# Engineering a nanobody against a BrnT family toxin

Target, a bacterial BrnT family toxin: MKIECNPAKDKINQKKHGISLAAAAGMDWSRATIIQDERYDYGEDRYWVVDYIDNGKRLYILACTMQGQIIRAISLRKANKREVKRYGKQD

Starting nanobody, numbered sequentially along the chain: QVQLVESGGGSVQAGGSLRLSCAASGSLSSNYAVGWFRQAPGKEREGVAALLVRSGFTYYADSVKGRFTVSLDNAKNTVYLQMNSLKPEDTALYYCAAQDLNKFQMFDPDDYDYWGQGTQVTVSA

Predicted structure:
């Protein structure tokens, strides 16, 4: 599995959200919650992936496409309070 | 709405290969995810491989990565698990499972609605 990102989108994500799209590689994809994004006809299959990064305590939301073994990251941000309540896990 | 039947299990010596089949009766719509799970005696059921039908995205457990390949034949409505370089640790009852939910965890059995009966794979040293 490989994570790819457009450098221009990564710059925008860092400016807007304070985190590089490359950080999505720190998600645990075996446990992550995957949500198909059907809000619009994007002309491609889009997903939201919800998980913690690098075994941290902060939940993140990744918008991406998935095909073959390639994940193309579009945006990455911290989950808001409602998303943490809905998707957060406590051990 | 979908019934799954696994086949292709059996006994093989370590280093050997097997191909499991998961035939679906009914349509595997493009929104489906298909997962292969396995359960060894005394252990929890664990995810092995997953495939998203529409996108063709595949994901593998670390323990099988590089040895197992999941694929889909749309014309036959059948998902395959090619298992190469088999080890005694791969001995388990293998299940095919499907879900048509918009939200899921790929290796969480509780997120899969449709299950096959299982097919036994035994790998001898």
């Amino acid at each position: 599995m490989k994570i790819e990102c457009n450098p221009a989108k990564d710059k925008i994500n860092q400016k807007k959200h304070g985190i590089s799209l490359a950080a999505a590689a720190g998600m645990d994809w075996s446990r992550a919650t995957i949500i198909q994004d059907e809000r619009y006809d994007y002309g491609e299959d889009r997903y939201w992936v919800v998980d913690y990064i690098d075994n941290g305590k902060r939940l993140y939301i990744l918008a991406c496409t998935m095909q073959g073994q390639i994940i193309r990251a579009i945006s990455l941000r911290k989950a808001n309070k409602r998303e943490v309540k809905r998707y957060g896990k406590q051990d | 709405q979908v019934q799954l039947v696994e086949s292709g299990g059996g006994s093989v010596q370590a280093g050997g290969s097997l191909r499991l089949s998961c035939a679906a009766s009914g349509s595997l719509s493009s929104n489906y995810a298909v997962g292969w799970f396995r359960q060894a005696p005394g252990k929890e059921r664990e995810g092995v491989a997953a495939l998203l039908v529409r996108s063709g995205f595949t994901y593998y457990a670390d323990s099988v990565k590089g040895r197992f390949t999941v694929s889909l034949d749309n014309a036959k409505n059948t998902v395959y698990l090619q298992m190469n370089s088999l080890k005694p640790e791969d001995t388990a009852l293998y299940y095919c499972a499907a879900q048509d939910l918009n939200k899921f965890q790929m290796f969480d059995p509780d997120d899969y609605d449709y299950w096959g009966q299982g097919t036994q794979v035994t790998v001898s040293a």

All structures and outcomes described here were computed, and no affinity was measured.

## Design 1

The first change was F57->M in the binder's CDR2, where the phenylalanine lay against target M66, Q67, Q69 and I71. Predicted affinity decreased. Methionine reached much the same patch, but binder S55 and T58 lost their hydrogen bonds to the target backbone at M66 and G68. The rigid ring probably seated the loop better than a flexible chain did.

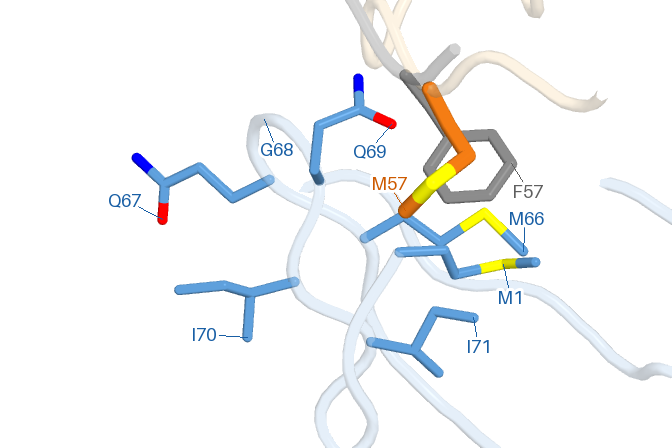
F57->M near target M66, Q69 and I71, with the old side chain in gray, the new one in orange and target residues in blue. Dashes in these pictures mark polar contacts in a single prediction; the text follows the consensus of the predictions, so the two can differ.

## Design 2

L52->F + S55->N + Y59->Q altered CDR2. Binder L52 had touched target Y47, S55 had hydrogen-bonded to the backbone of target M66, and Y59 had rested on target M1, W29 and S30. The design was predicted to bind worse than the starting nanobody. F52 and N55 added contacts, but Q59 only grazed target M1 and W29, suggesting that lost aromatic packing outweighed the gains.

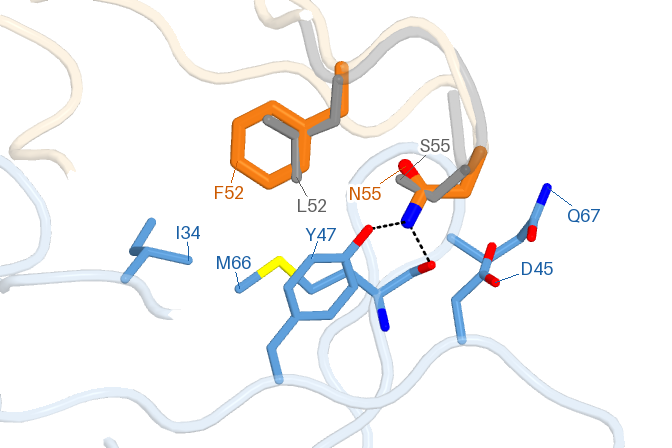
S55->N and L52->F beside target I34, Y47 and M66.

## Design 3

R54->A + F57->L + Y59->R replaced an arginine that formed a salt bridge with target D45, along with the rings lying near target M66 and W29. The modelled interface deteriorated sharply, and no reliable binding pose emerged. Removing an ion pair and aromatic packing together may have been too costly, though no single change could be blamed.

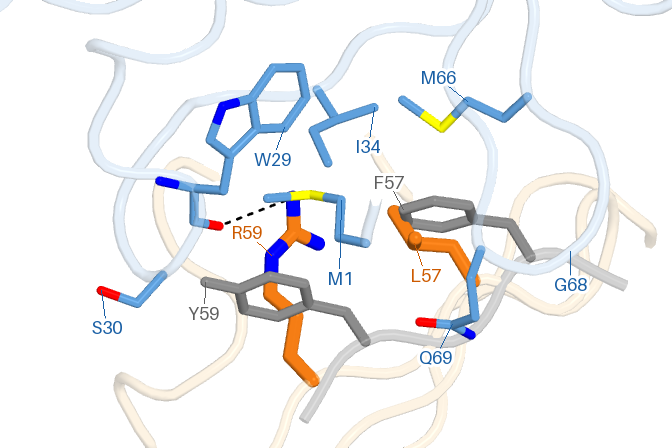
F57->L and Y59->R near target W29, S30, M66 and Q69.

## Design 4

In Y59->T + N102->R + Q105->S, the tyrosine over target W29 was exchanged along with two CDR3 residues. Binder N102 had shared a backbone hydrogen bond with target Q36, and Q105 had touched target R31. Predicted affinity fell far below that of the start. The nanobody could not be placed with confidence, so there were no new contacts to explain the loss.

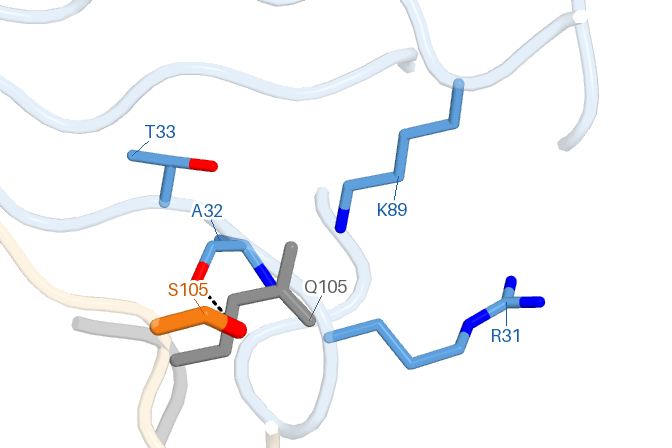
Q105->S beside target R31, A32 and T33.

## Design 5

K103->E reversed the charge of a CDR3 residue that lay against target T33, I35 and Y87, close to the positive target R86. The change was expected to enhance affinity and was carried forward. Glutamate kept the packing and formed a salt bridge with R86, probably turning repulsion into attraction. Elsewhere, binder Y32 and S55 gained hydrogen bonds to target E38 and Y47, respectively.

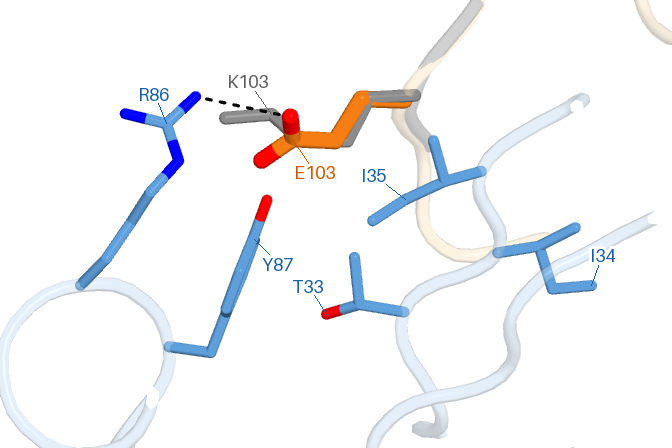
K103->E among target T33, I35, R86 and Y87.

## Design 6

L52->F alone enlarged the CDR2 residue touching target Y47. Predicted affinity was essentially unchanged, and Design 5 remained the best design so far. The ring also reached target I34 and M66, but the hydrogen bonds just gained by binder Y32 and S55 disappeared, which may have cancelled the benefit.

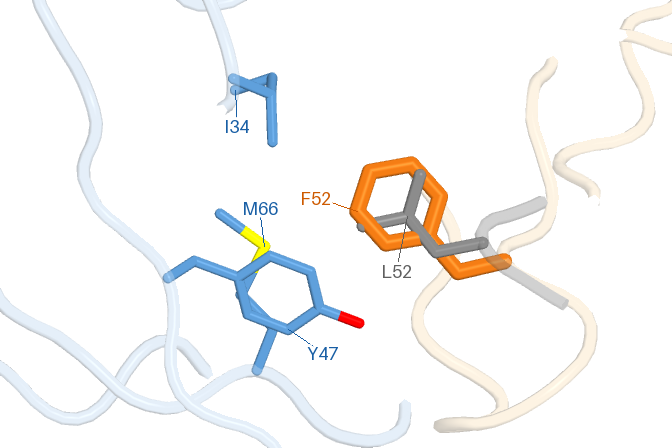
L52->F beside target I34, Y47 and M66.

## Design 7

Y59->R + F104->L + F107->I replaced three binder rings. Y59 had covered target M1, W29 and S30, while in CDR3, F104 had met target I34 through packing and a backbone hydrogen bond, and F107 had touched target S30. The combination was predicted to destabilize the complex severely and gave no dependable pose. These rings may together have supplied a broad surface that the replacements could not.

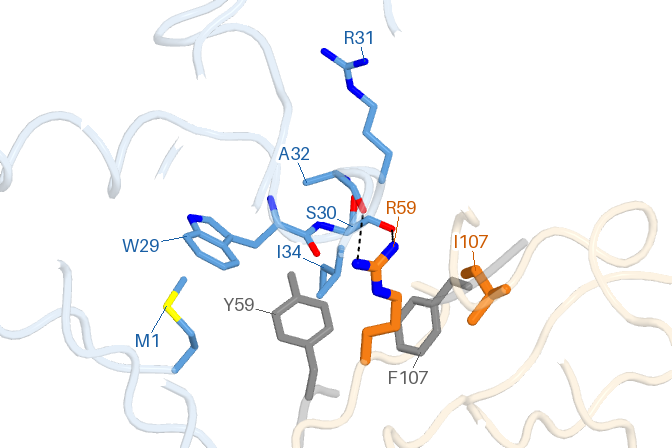
Y59->R and F107->I near target M1, W29 and S30.

## Design 8

Next came L52->F + S55->E + Q105->R. Binder L52 had touched target Y47, and Q105 target R31. Binder S55 had sat against target D45 and Y47, hydrogen-bonding to Y47 and the M66 backbone. The modelled interface improved over Design 5, making this the best design so far.

F52 spread across target I34, Y47 and M66, and R105 lay on target T33. Despite the nearby negative charge of target D45, E55 kept the bond to Y47, touched M66 and took over a backbone bond to target G68 from binder T58. Since L52->F alone had been neutral, the gain probably required at least one of its companions.

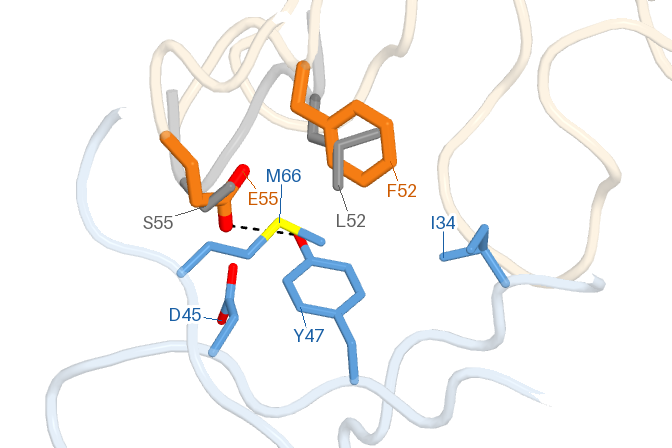
S55->E and L52->F near target I34, D45, Y47 and M66.

## Design 9

Y59->L + F104->L + R105->T changed the binder residues lying on target W29 and its neighbours, on target I34 and on target T33, respectively. Y59 had also hydrogen-bonded to the W29 backbone. The variant was predicted to bind far worse than Design 8, and its placement was uncertain. Leucine is hydrophobic but has neither a flat ring nor a hydroxyl, so hydrophobicity alone may have been insufficient.

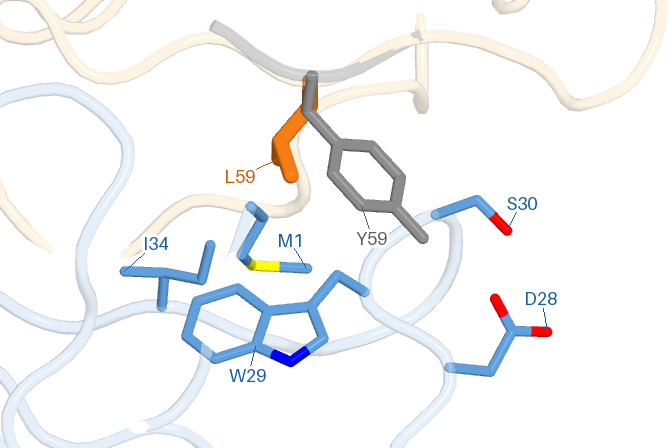
Y59->L beside target M1, W29 and S30.

## Design 10

Y32->L + L101->R + E103->I spanned CDR1 and CDR3. Binder Y32 had no persistent contact at this stage, L101 only brushed target Q36 and Y47, and E103 paired with target R86 while touching T33, I35 and Y87. Predicted affinity increased over Design 8, and all three changes were kept.

L32 settled against target Q36 and Y47, R101 made no lasting contact, and I103 touched only target I35. Binder N102 gained a hydrogen bond to target E38. The new packing at 32 was a plausible contributor, though it was not tested alone. The salt bridge proved dispensable here, suggesting that avoiding a positive charge at 103 mattered more than supplying a negative one.

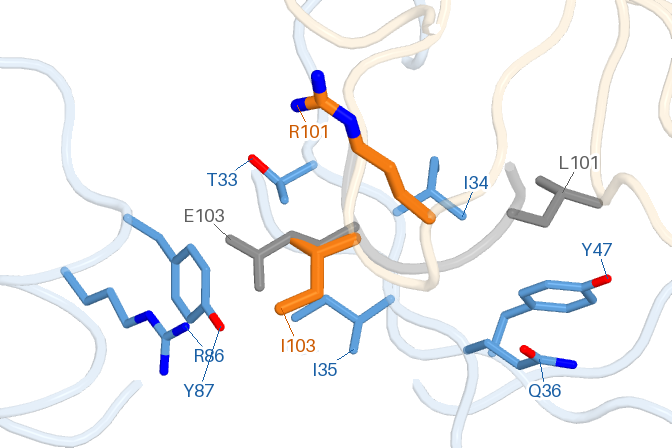
E103->I and L101->R near target I35, Q36, Y47 and R86.

## Design 11

E55->K reversed the binder charge beside target D45, where glutamate had touched target Y47 and M66 and hydrogen-bonded to Y47 and G68. This was expected to reduce affinity relative to Design 10. Lysine touched D45 and M66 but formed no salt bridge, and the hydrogen bonds were lost. Those bonds apparently mattered more than complementary charge.

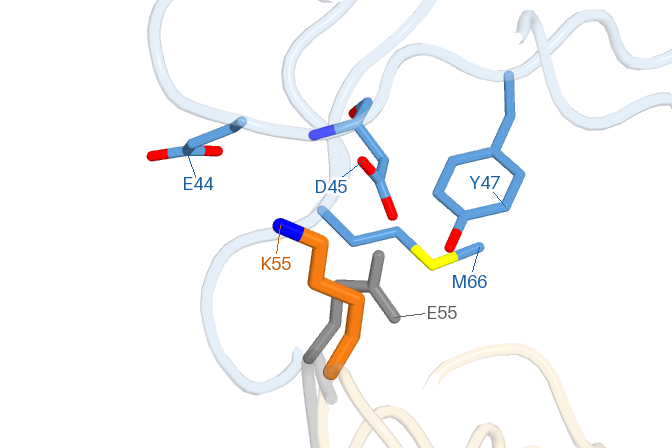
E55->K beside target D45, Y47 and M66.

## Design 12

E55->D + Y59->W + N102->S changed binder side chains that had hydrogen-bonded to target Y47, the W29 backbone and E38, respectively. A large decrease in predicted affinity followed. D55 reproduced the glutamate's contacts, W59 bonded to target S30 instead of W29, and S102 retained only the backbone bond to target Q36. The lost bonds may have contributed, but the contacts did not explain so large a drop.

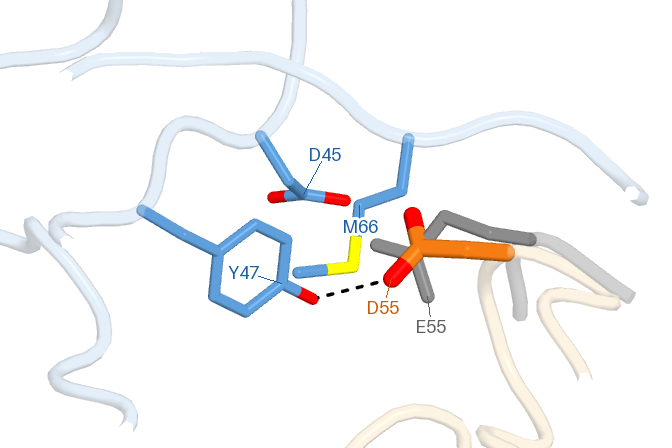
E55->D near target D45, Y47 and M66.

## Design 13

F107->Y added a hydroxyl to the CDR3 ring resting on target S30. The variant was predicted to bind worse than Design 10. Tyrosine kept that contact, and binder Y59 gained a hydrogen bond to target D28, so the contacts offered no clear reason.

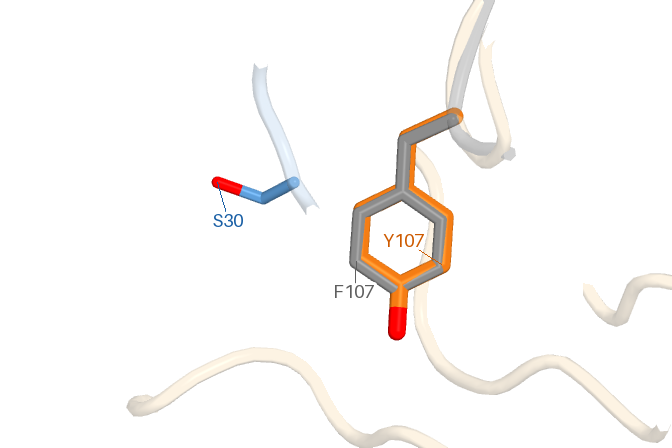
F107->Y beside target S30.

## Design 14

N102->K + I103->E + M106->L altered CDR3. N102 had hydrogen-bonded to target Q36 and E38, I103 had touched target I35, and M106 had touched target W29. Predicted affinity stayed about level, and Design 10 was retained.

K102 and E103 formed salt bridges with target E38 and R86, and L106 added a backbone bond to target A32. However, binder E55 lost its bond to target G68. That loss, with the cost of stripping water from charged groups, may have offset the gains.

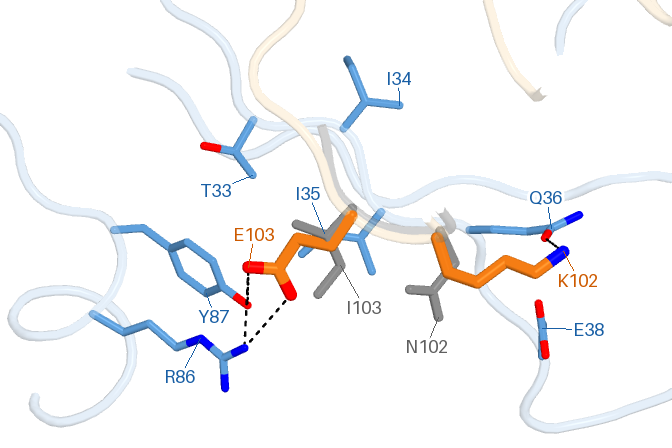
I103->E and N102->K near target Q36, E38, R86 and Y87.

## Design 15

In F52->D + R54->D + Y59->W, the old CDR2 residues had respectively covered target I34, Y47 and M66, paired with target D45, and rested on target W29 and S30. The changes were predicted to destabilize the complex greatly, leaving no trustworthy pose. Likely causes were a charge on a largely hydrophobic patch and another acid facing D45, although neither was isolated.

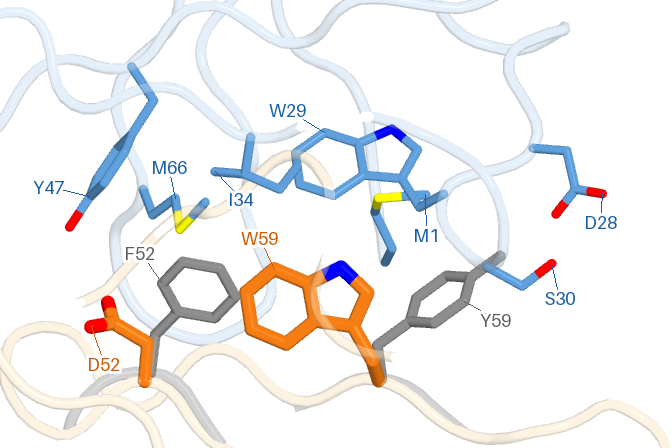
Y59->W and F52->D, laid onto the earlier design's pose, near target W29, I34, Y47 and M66.

## Design 16

F57->S exchanged the CDR2 ring lying among target M1, W29, M66, Q69 and I71 for a small polar group. The modelled interface deteriorated relative to Design 10. Serine hydrogen-bonded to the backbone of target G68 but lost the packing. As with methionine, the result suggested that this site preferred an aromatic ring.

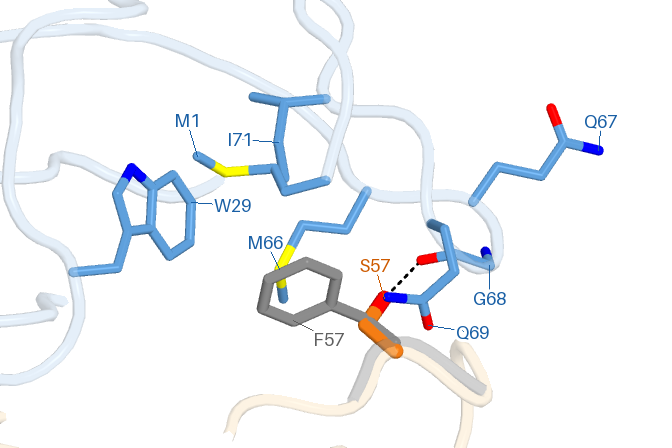
F57->S among target W29, M66, G68, Q69 and I71.

## What the predictions favored

Design 10 was the best overall, with a confidently modelled interface, and was predicted to bind far better than the start. It carried Y32->L + L52->F + S55->E + L101->R + K103->I + Q105->R.

Final sequence: QVQLVESGGGSVQAGGSLRLSCAASGSLSSNLAVGWFRQAPGKEREGVAALFVREGFTYYADSVKGRFTVSLDNAKNTVYLQMNSLKPEDTALYYCAAQDRNIFRMFDPDDYDYWGQGTQVTVSA

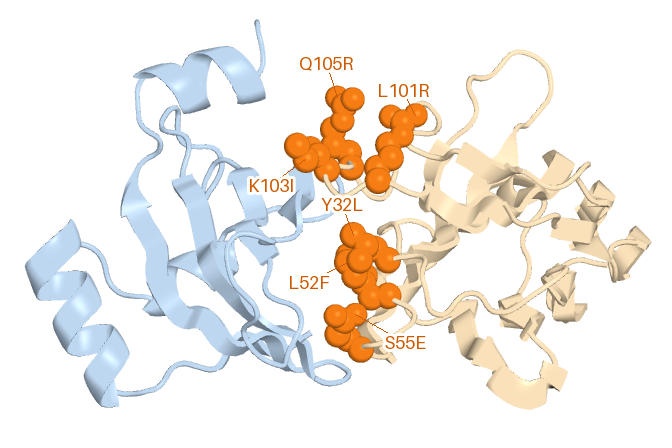
The final complex, with the target in pale blue, the binder in pale orange and side chains that differ from the start as orange spheres.

In the binder's CDR2, the predictions favored aromatic F52, F57 and Y59 over the target surface formed by W29, I34, Y47 and M66. Beside them, binder R54 paired with target D45, and E55 hydrogen-bonded to target Y47. In CDR3, the backbones of N102 and F104 bonded to the target strand at Q36 and I34, while position 103 suited isoleucine or glutamate. In CDR1, L32 added packing against target Q36 and Y47.

Single changes argued against methionine or serine at binder position 57, lysine at 55 or 103, and tyrosine at 107. Every design that replaced Y59, R54 or F104 was predicted to bind worse, although always alongside other changes. Overall, the predictions favored preserving these residues and the backbone pairing, keeping position 52 hydrophobic, and keeping positive charge away from target R86.